Client: The target is a bacterial HEPN domain-containing protein: MSFLTHCERGRSCMSDLDHARQMLAIARRDLKALGGMLDTDIFAYEIFGFHAQQAVEKTLKAWIAALGGSYGFTHDLGLLLDTLKNLGVDCSRFSDLPDLTIFAVHFRYDDAGDDCGFPEREEVLEKVAELVTHIEQILS

The starting nanobody, numbered sequentially along its chain, is: EVQLVESGGGVVQPGGSLRLSCVASRIGYELKVMAWYRQTPGNQRDWLATISRKGRTTYADSVKGRFTVSRDNAKNTVYLQMNSLRPEDTALYYCRDIIPDYWGQGTLVTVSS

The predicted pose of the binder on its target:
């Protein structure tokens, strides 16, 4: 069953599920683009990371909307996962994704440090694909 | 454009087993994060299982314990082993490469006596 968000009582508007499906479609575009950004000689990690963060953000917002929840204008993936947890969802298998938040709120990488490397791009890509596919099934 | 090709479907009695295979038509194309789905007439495709490039798997509750997804990266092939088949498993089975969103045409599995 669809429910209305941000609409006056009695007016026809786009259902929360239709909104969630539209956001997920946009997230799919980011996911497909990430597949083309695996070449480390062509794409800086922060560019890959930004688009990975965008895919995750849109997908988590789609999930929240599908559950009838609300979210603010935020890039904070940890906050979105906390919102899902408060809605009763077990998000534990995605608990490492909030590390991507840095790519949407910071554009400077002066020094990565020897021991501060980010996960391999293929590992991130696979986790993002796992999240997107999970929400696709929920919204089907 | 890459075409995925499923094979191994057929008719089997309840309690039987089948093994499905999925390959890419283009030589040199590496299968990425692969999933299996099934569809009955008039219904949307149901997700069954996903396998990562490194072999990590997840399953829908409806098939957990009966179906096993696996891959052989040297052969660039993904498999779905289906055991203890039931009449409700009758469906058209699809593989999908999730990242580029490529689908196969499906292979039919019929479970009936």

All structures and binding effects here are computed estimates, untested by experiment.

The first variant changes binder Lys32 to Tyr and Val33 to Ala in CDR1. Lys32 has no steady contact, and Val33 grazes target Glu126. Is it predicted to bind less well than its parent, the starting design?

Consultant: Yes, less well, so the parent stays. Tyr32 rests against target Leu38, Glu122, Leu125 and Glu126, while Ala33 has no stable partner. These contacts don't explain the drop, and neither substitution can be singled out.

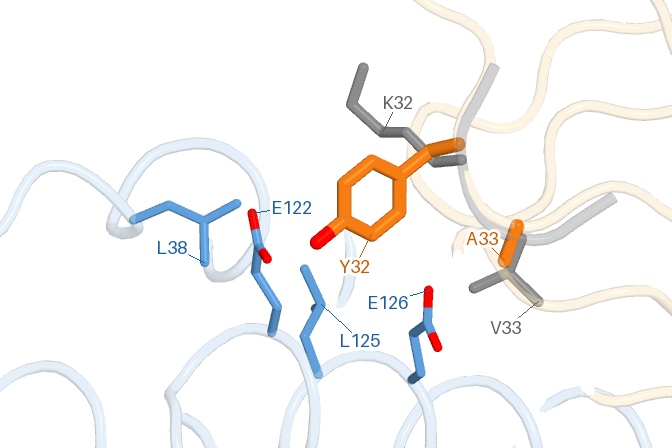
Binder Lys32 to Tyr and Val33 to Ala, with old side chains gray, new ones orange, and target Leu38, Glu122, Leu125 and Glu126 blue. In every panel, a dashed line is a polar contact in that particular model; the text follows the consensus of the predictions, so the two can differ.

Client: Up, down, or flat: predicted binding after only Lys32 to Tyr, replacing that unengaged binder lysine?

Consultant: Flat, and it isn't kept. The ring meets target Leu38 and Leu125 without evident benefit, suggesting that Ala33 contributes to the previous loss.

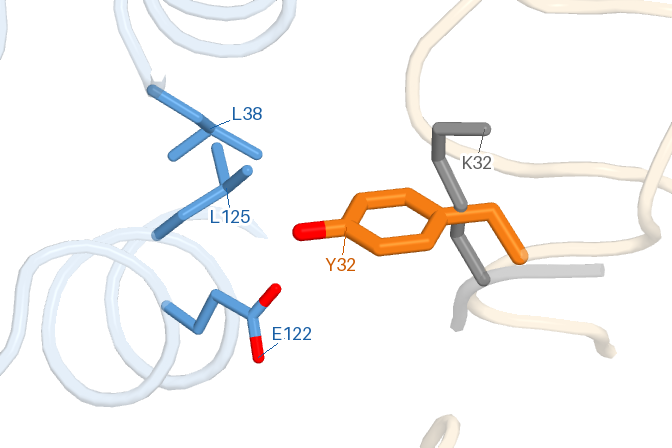
Binder Lys32 to Tyr, with target Leu38, Glu122 and Leu125.

Client: In CDR2, Ser52 lies against target Glu126, and Arg53 forms a salt bridge with target Glu122. Could Ser52 to Thr with Arg53 to Lys cost some modelled grip?

Consultant: No, the predicted grip stays about as before, and the parent stands. Thr52 touches target Glu130; Lys53 keeps the bridge and adds a backbone hydrogen bond to target Glu126. Binder Gln44 and Ile98 lose target Ser140 and Thr133, respectively, perhaps offsetting that gain.

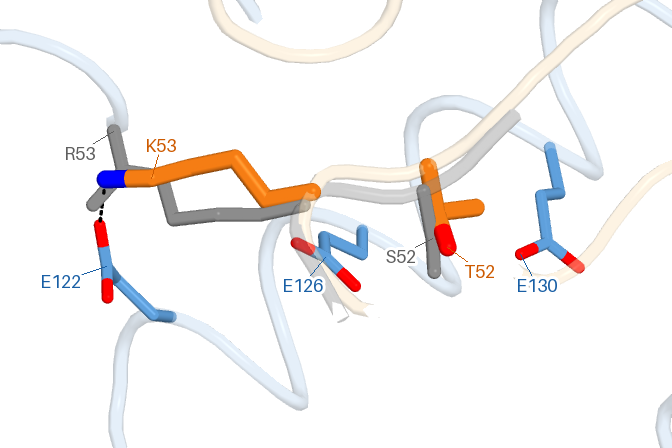
Binder Ser52 to Thr and Arg53 to Lys, with target Glu122, Glu126 and Glu130.

Client: Arg96 in CDR3 bridges to target Glu136 but sits near the like-charged target Arg28. Which direction does predicted affinity move with Arg96 to Ala?

Consultant: Sharply downward, with no reliable bound arrangement, so Arg96 stays. The salt bridge probably outweighs the nearby repulsion.

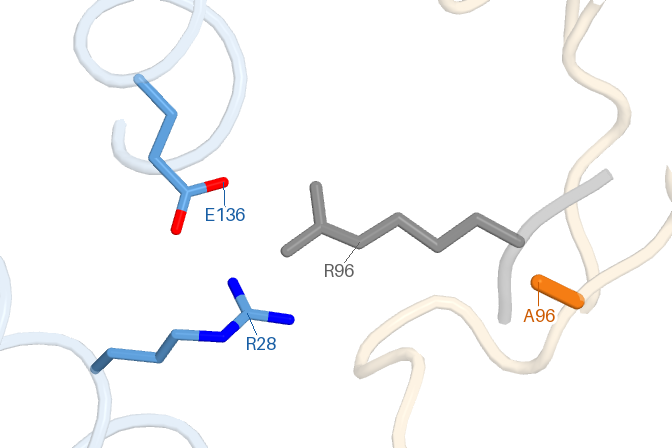
Binder Arg96 to Ala, with target Arg28 and Glu136.

Client: In CDR3, Ile99 touches target Leu125 and makes a backbone hydrogen bond to target Arg28, which binder Asp101 lies against in a salt bridge. Is predicted binding gained or reduced with Ile99 to Leu and Asp101 to Tyr?

Consultant: Greatly reduced, and both are dropped. The binder can't be placed with confidence. Losing the charge pair or altering the branching at 99 could be responsible.

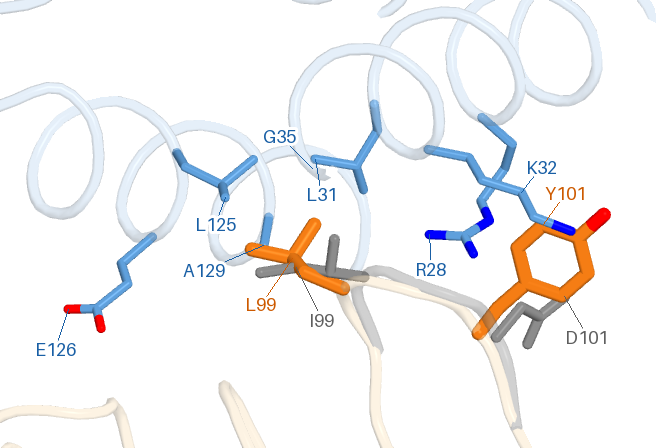
Binder Ile99 to Leu and Asp101 to Tyr, overlaid on the parent's pose, with target Arg28, Leu31 and Leu125.

Client: Next come Thr58 to Gly in CDR2 and Ile99 to Arg. Thr58 only brushes target Glu130, while Ile99 contacts target Arg28 and Leu125. Is this variant expected to bind less well than the parent?

Consultant: Yes, far less well, with no trustworthy pose, so neither is kept. Arginine may suit the hydrophobic spot at target Leu125 poorly, and glycine may loosen the binder's backbone.

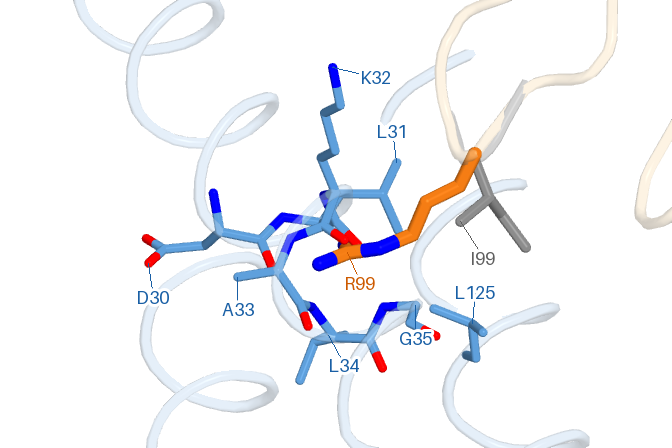
Binder Ile99 to Arg, overlaid on the parent's pose, with target Leu31, Lys32, Gly35 and Leu125.

Client: Binder Lys32 lacks a steady partner, and Pro100 in CDR3 grazes the target's Arg28 and Lys32. Up, down, or flat: computed binding after Lys32 to Tyr with Pro100 to Glu?

Consultant: Up, making this the parent. Tyr32 meets target Leu38, Glu122 and Leu125, while Glu100 only skims target Lys32. Binder Ile98 loses target Thr133, and binder Ile99 its hydrogen bond to target Arg28. Since Tyr32 alone is neutral, Glu100 seems to matter, by itself or with the tyrosine. Charge attraction or a freer backbone might help, but the contacts don't settle it.

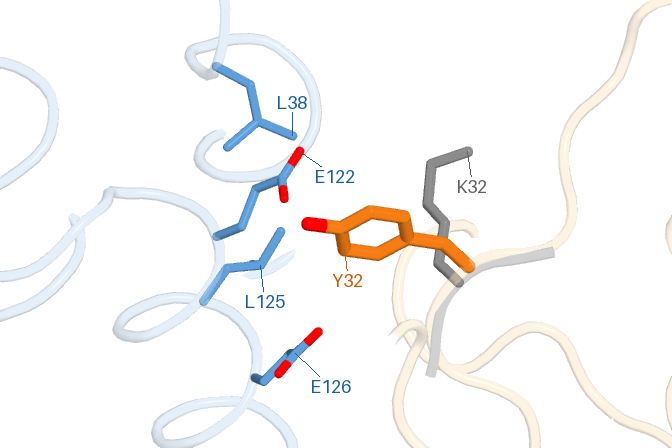
Binder Lys32 to Tyr, with target Leu38, Glu122, Leu125 and Glu126.

Client: Binder Val33 now lightly touches target Glu126 and Ala129. Could Val33 to Ala cost some grip?

Consultant: No, the predicted grip tightens, and Ala33 joins the parent. It nestles against target Glu126 with a backbone hydrogen bond, and binder Ile98 gains target Ala129 and Glu130, though some packing elsewhere is lost. A smaller side chain may allow a closer approach. The first variant differs only in having Pro100, so the benefit apparently depends on context.

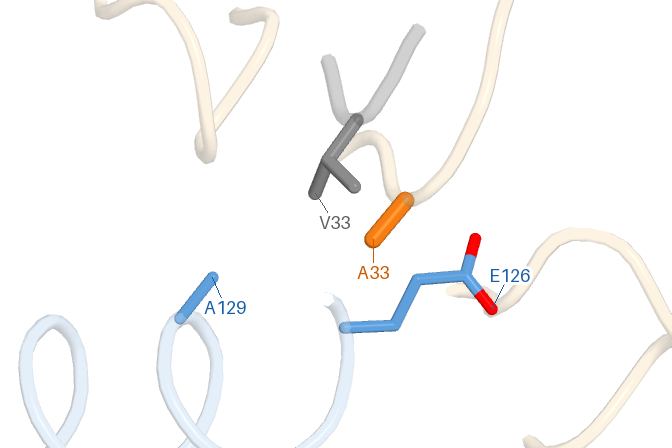
Binder Val33 to Ala, with target Glu126 and Ala129.

Client: In CDR2, Lys54 forms a salt bridge with target Glu123, and Arg56 forms one with target Glu130, near target Lys127. Which direction does modelled affinity move with Lys54 to Leu and Arg56 to Lys?

Consultant: Steeply downward, so the parent stays. Leu54 hardly reaches target Glu122, and Lys56 is left beside the positive target Lys127. Both bridges vanish, as does binder Ala33's hold on target Glu126. Poorer pairing with this acidic surface is the likely cause.

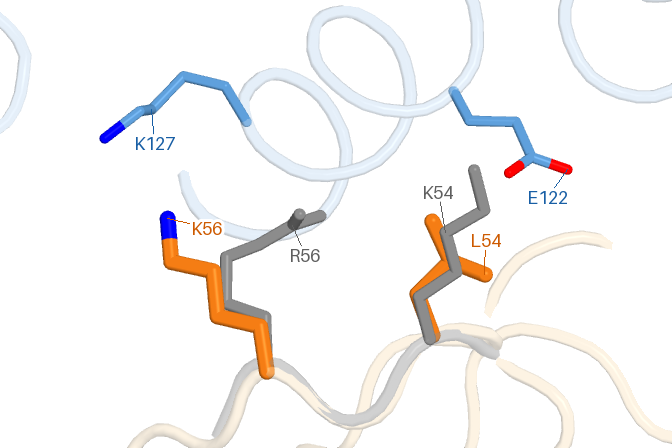
Binder Lys54 to Leu and Arg56 to Lys, with the parent overlaid on the new pose beside target Glu122 and Lys127.

Client: Binder Ser52 now just brushes target Glu126 and Glu130. Is predicted binding gained or reduced with Ser52 to His?

Consultant: Neither; it's about unchanged, and Ser52 stays. His52 lies against both glutamates and hydrogen-bonds to Glu130, while binder Arg53 and Arg56 gain salt bridges. However, binder Ala33 and Trp47 lose their contacts with target Glu126 and Gln137, so the changes may cancel.

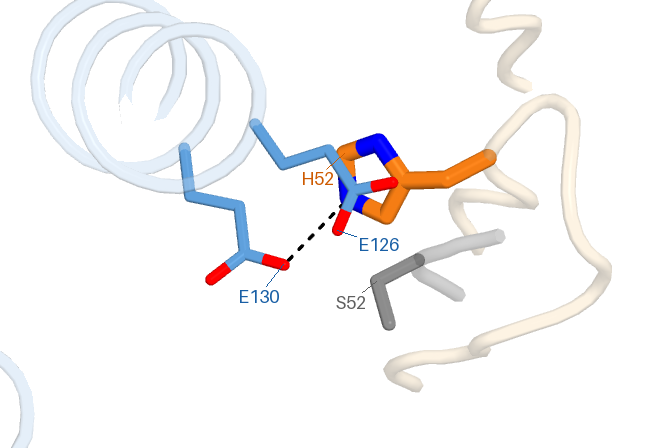
Binder Ser52 to His, with target Glu126 and Glu130.

Client: Binder Arg56 bridges to target Glu130. Binder Ile98 touches target Ala129 and Glu130, with a backbone hydrogen bond to target Arg28. Is the variant with Arg56 to Ala and Ile98 to Thr predicted to bind less well?

Consultant: Yes, less well, and it is set aside. Ala56 has no lasting contact, and Thr98 keeps only the backbone bond. The missing bridge, the missing packing or both could account for it.

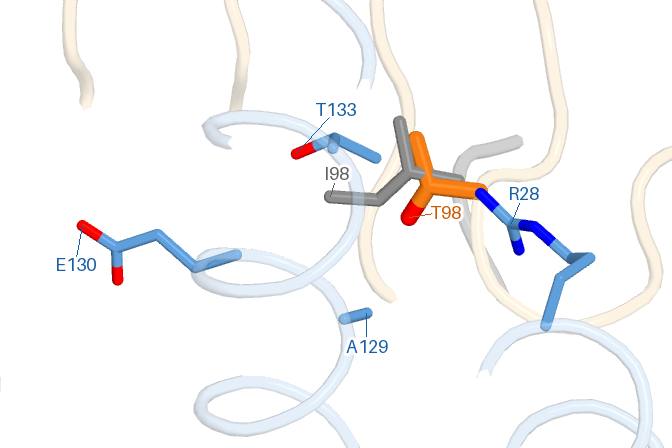
Binder Ile98 to Thr, with target Arg28, Ala129, Glu130 and Thr133.

Client: Binder Arg96 still pairs with target Glu136. Up, down, or flat: expected binding after Arg96 to Tyr?

Consultant: Far down, with no dependable pose, so the parent stands. A bulky ring fails as alanine does, suggesting that this position needs the charge.

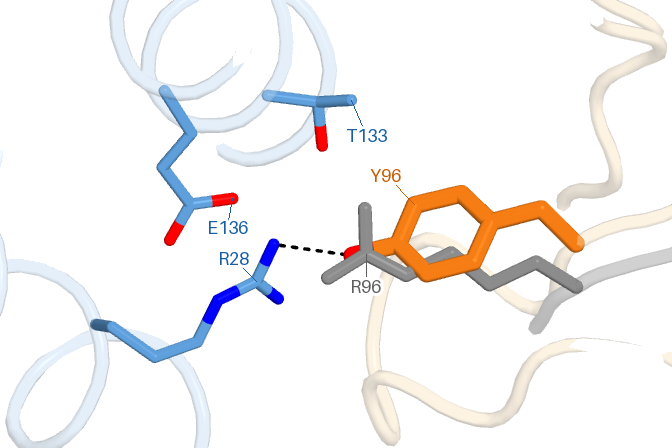
Binder Arg96 to Tyr, with target Arg28, Thr133 and Glu136.

Client: Binder Ser52 skims target Glu126 and Glu130, and binder Ile98 contacts target Arg28, Ala129 and Glu130. Which direction does predicted affinity move with Ser52 to Thr and Ile98 to Leu?

Consultant: Upward, and both carry forward. Thr52 fits against both glutamates, while Leu98 keeps the backbone bond and shifts onto target Thr133. Binder Tyr32 gains target Leu38, and binder Glu100 settles against target Lys32. Threonine's extra methyl and leucine's different branching may improve the fit, though their contributions can't be separated.

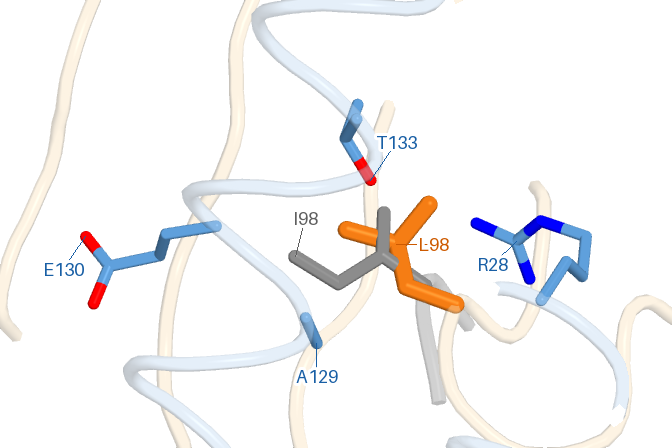
Binder Ile98 to Leu, with target Arg28, Ala129, Glu130 and Thr133.

Client: Binder Thr58 now grazes target Arg93, and binder Arg96 retains its bridge to target Glu136. Is computed binding gained or reduced with Thr58 to Val and Arg96 to Tyr?

Consultant: Heavily reduced, so neither is kept. Val58 leans on target Arg93, and Tyr96 hydrogen-bonds to target Arg28. Given the earlier result for Tyr96 alone, the lost salt bridge is the likeliest reason.

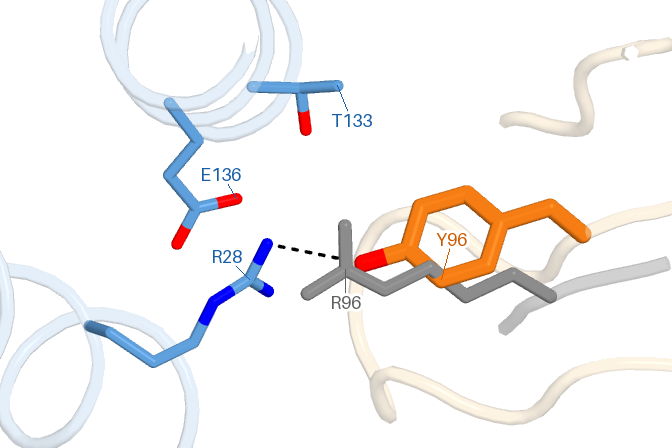
Binder Arg96 to Tyr, with target Arg28, Thr133 and Glu136.

Client: In CDR3, Ile99 rests on target Leu125, and Glu100 on target Lys32. Could Ile99 to Val with Glu100 to Tyr cost some grip?

Consultant: Yes, the predicted grip loosens greatly, leaving no convincing pose, and the parent stays. Valine may be too short for its hydrophobic contact, and tyrosine removes a negative charge beside the target's lysine. Either could matter.

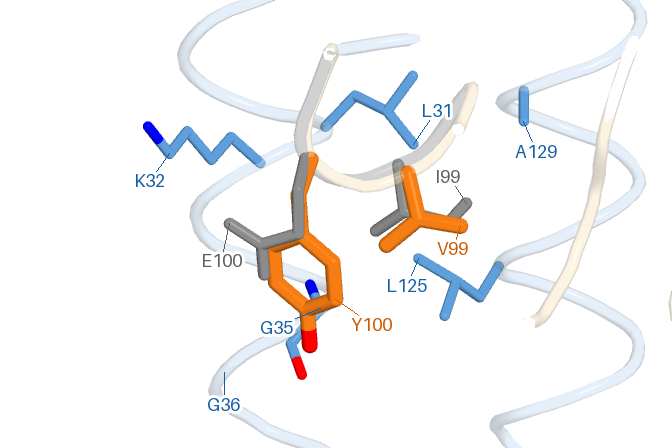
Binder Ile99 to Val and Glu100 to Tyr, overlaid on the parent's pose, with target Leu31, Lys32 and Leu125.

Client: Binder Leu98 touches target Thr133 and hydrogen-bonds to target Arg28. Is the Leu98 to Ser variant expected to bind less well than the parent?

Consultant: Yes, far less well, so Leu98 stays. Serine retains the backbone bond but loses the packing, and binder Thr52, Lys54 and Glu100 lose contacts too. Hydrophobic bulk here probably helps seat the wider interface.

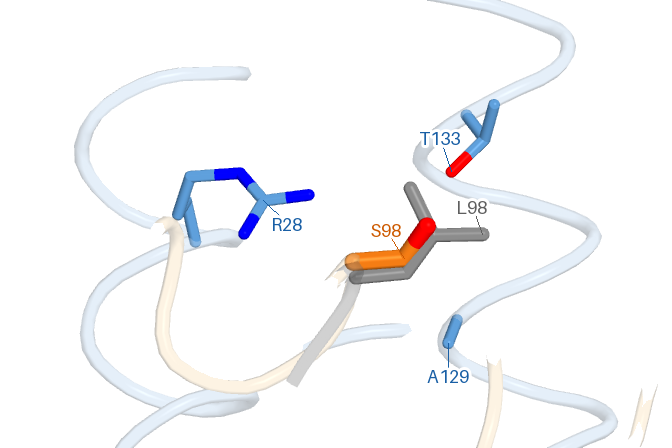
Binder Leu98 to Ser, with target Arg28, Ala129 and Thr133.

Client: Which design is best overall?

Consultant: The one carrying Lys32 to Tyr, Val33 to Ala, Ser52 to Thr, Ile98 to Leu and Pro100 to Glu. It is predicted to bind far better than the start, with a confidently modelled interface. Its sequence is: EVQLVESGGGVVQPGGSLRLSCVASRIGYELYAMAWYRQTPGNQRDWLATITRKGRTTYADSVKGRFTVSRDNAKNTVYLQMNSLRPEDTALYYCRDLIEDYWGQGTLVTVSS

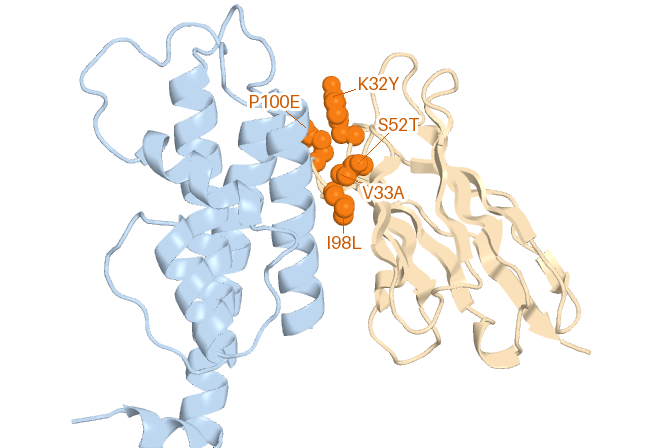
The final complex, with the target pale blue, the binder pale orange and substituted side chains as orange spheres.

Client: What does this target want from a binder?

Consultant: The predictions favor positive side chains facing its glutamates: binder Arg96 at target Glu136 most clearly, and probably binder Lys54 and Arg56, which end up at target Glu120 and Glu130. In CDR3, they favor a large aliphatic residue at 98 and, less certainly, Ile99 against target Leu125, with acidic residues at 100 and 101 facing target Lys32 and Arg28. Around target Glu126, they favor binder Tyr32, a small Ala33 and Thr52, though each appears in an improvement only alongside other substitutions.

They argue against replacing binder Arg96 with a neutral residue, putting a small polar residue at 98, or giving up the CDR2 salt bridges. Every variant altering binder Ile99 also fares badly, though always with a second substitution. Extra contacts alone don't ensure better predicted binding.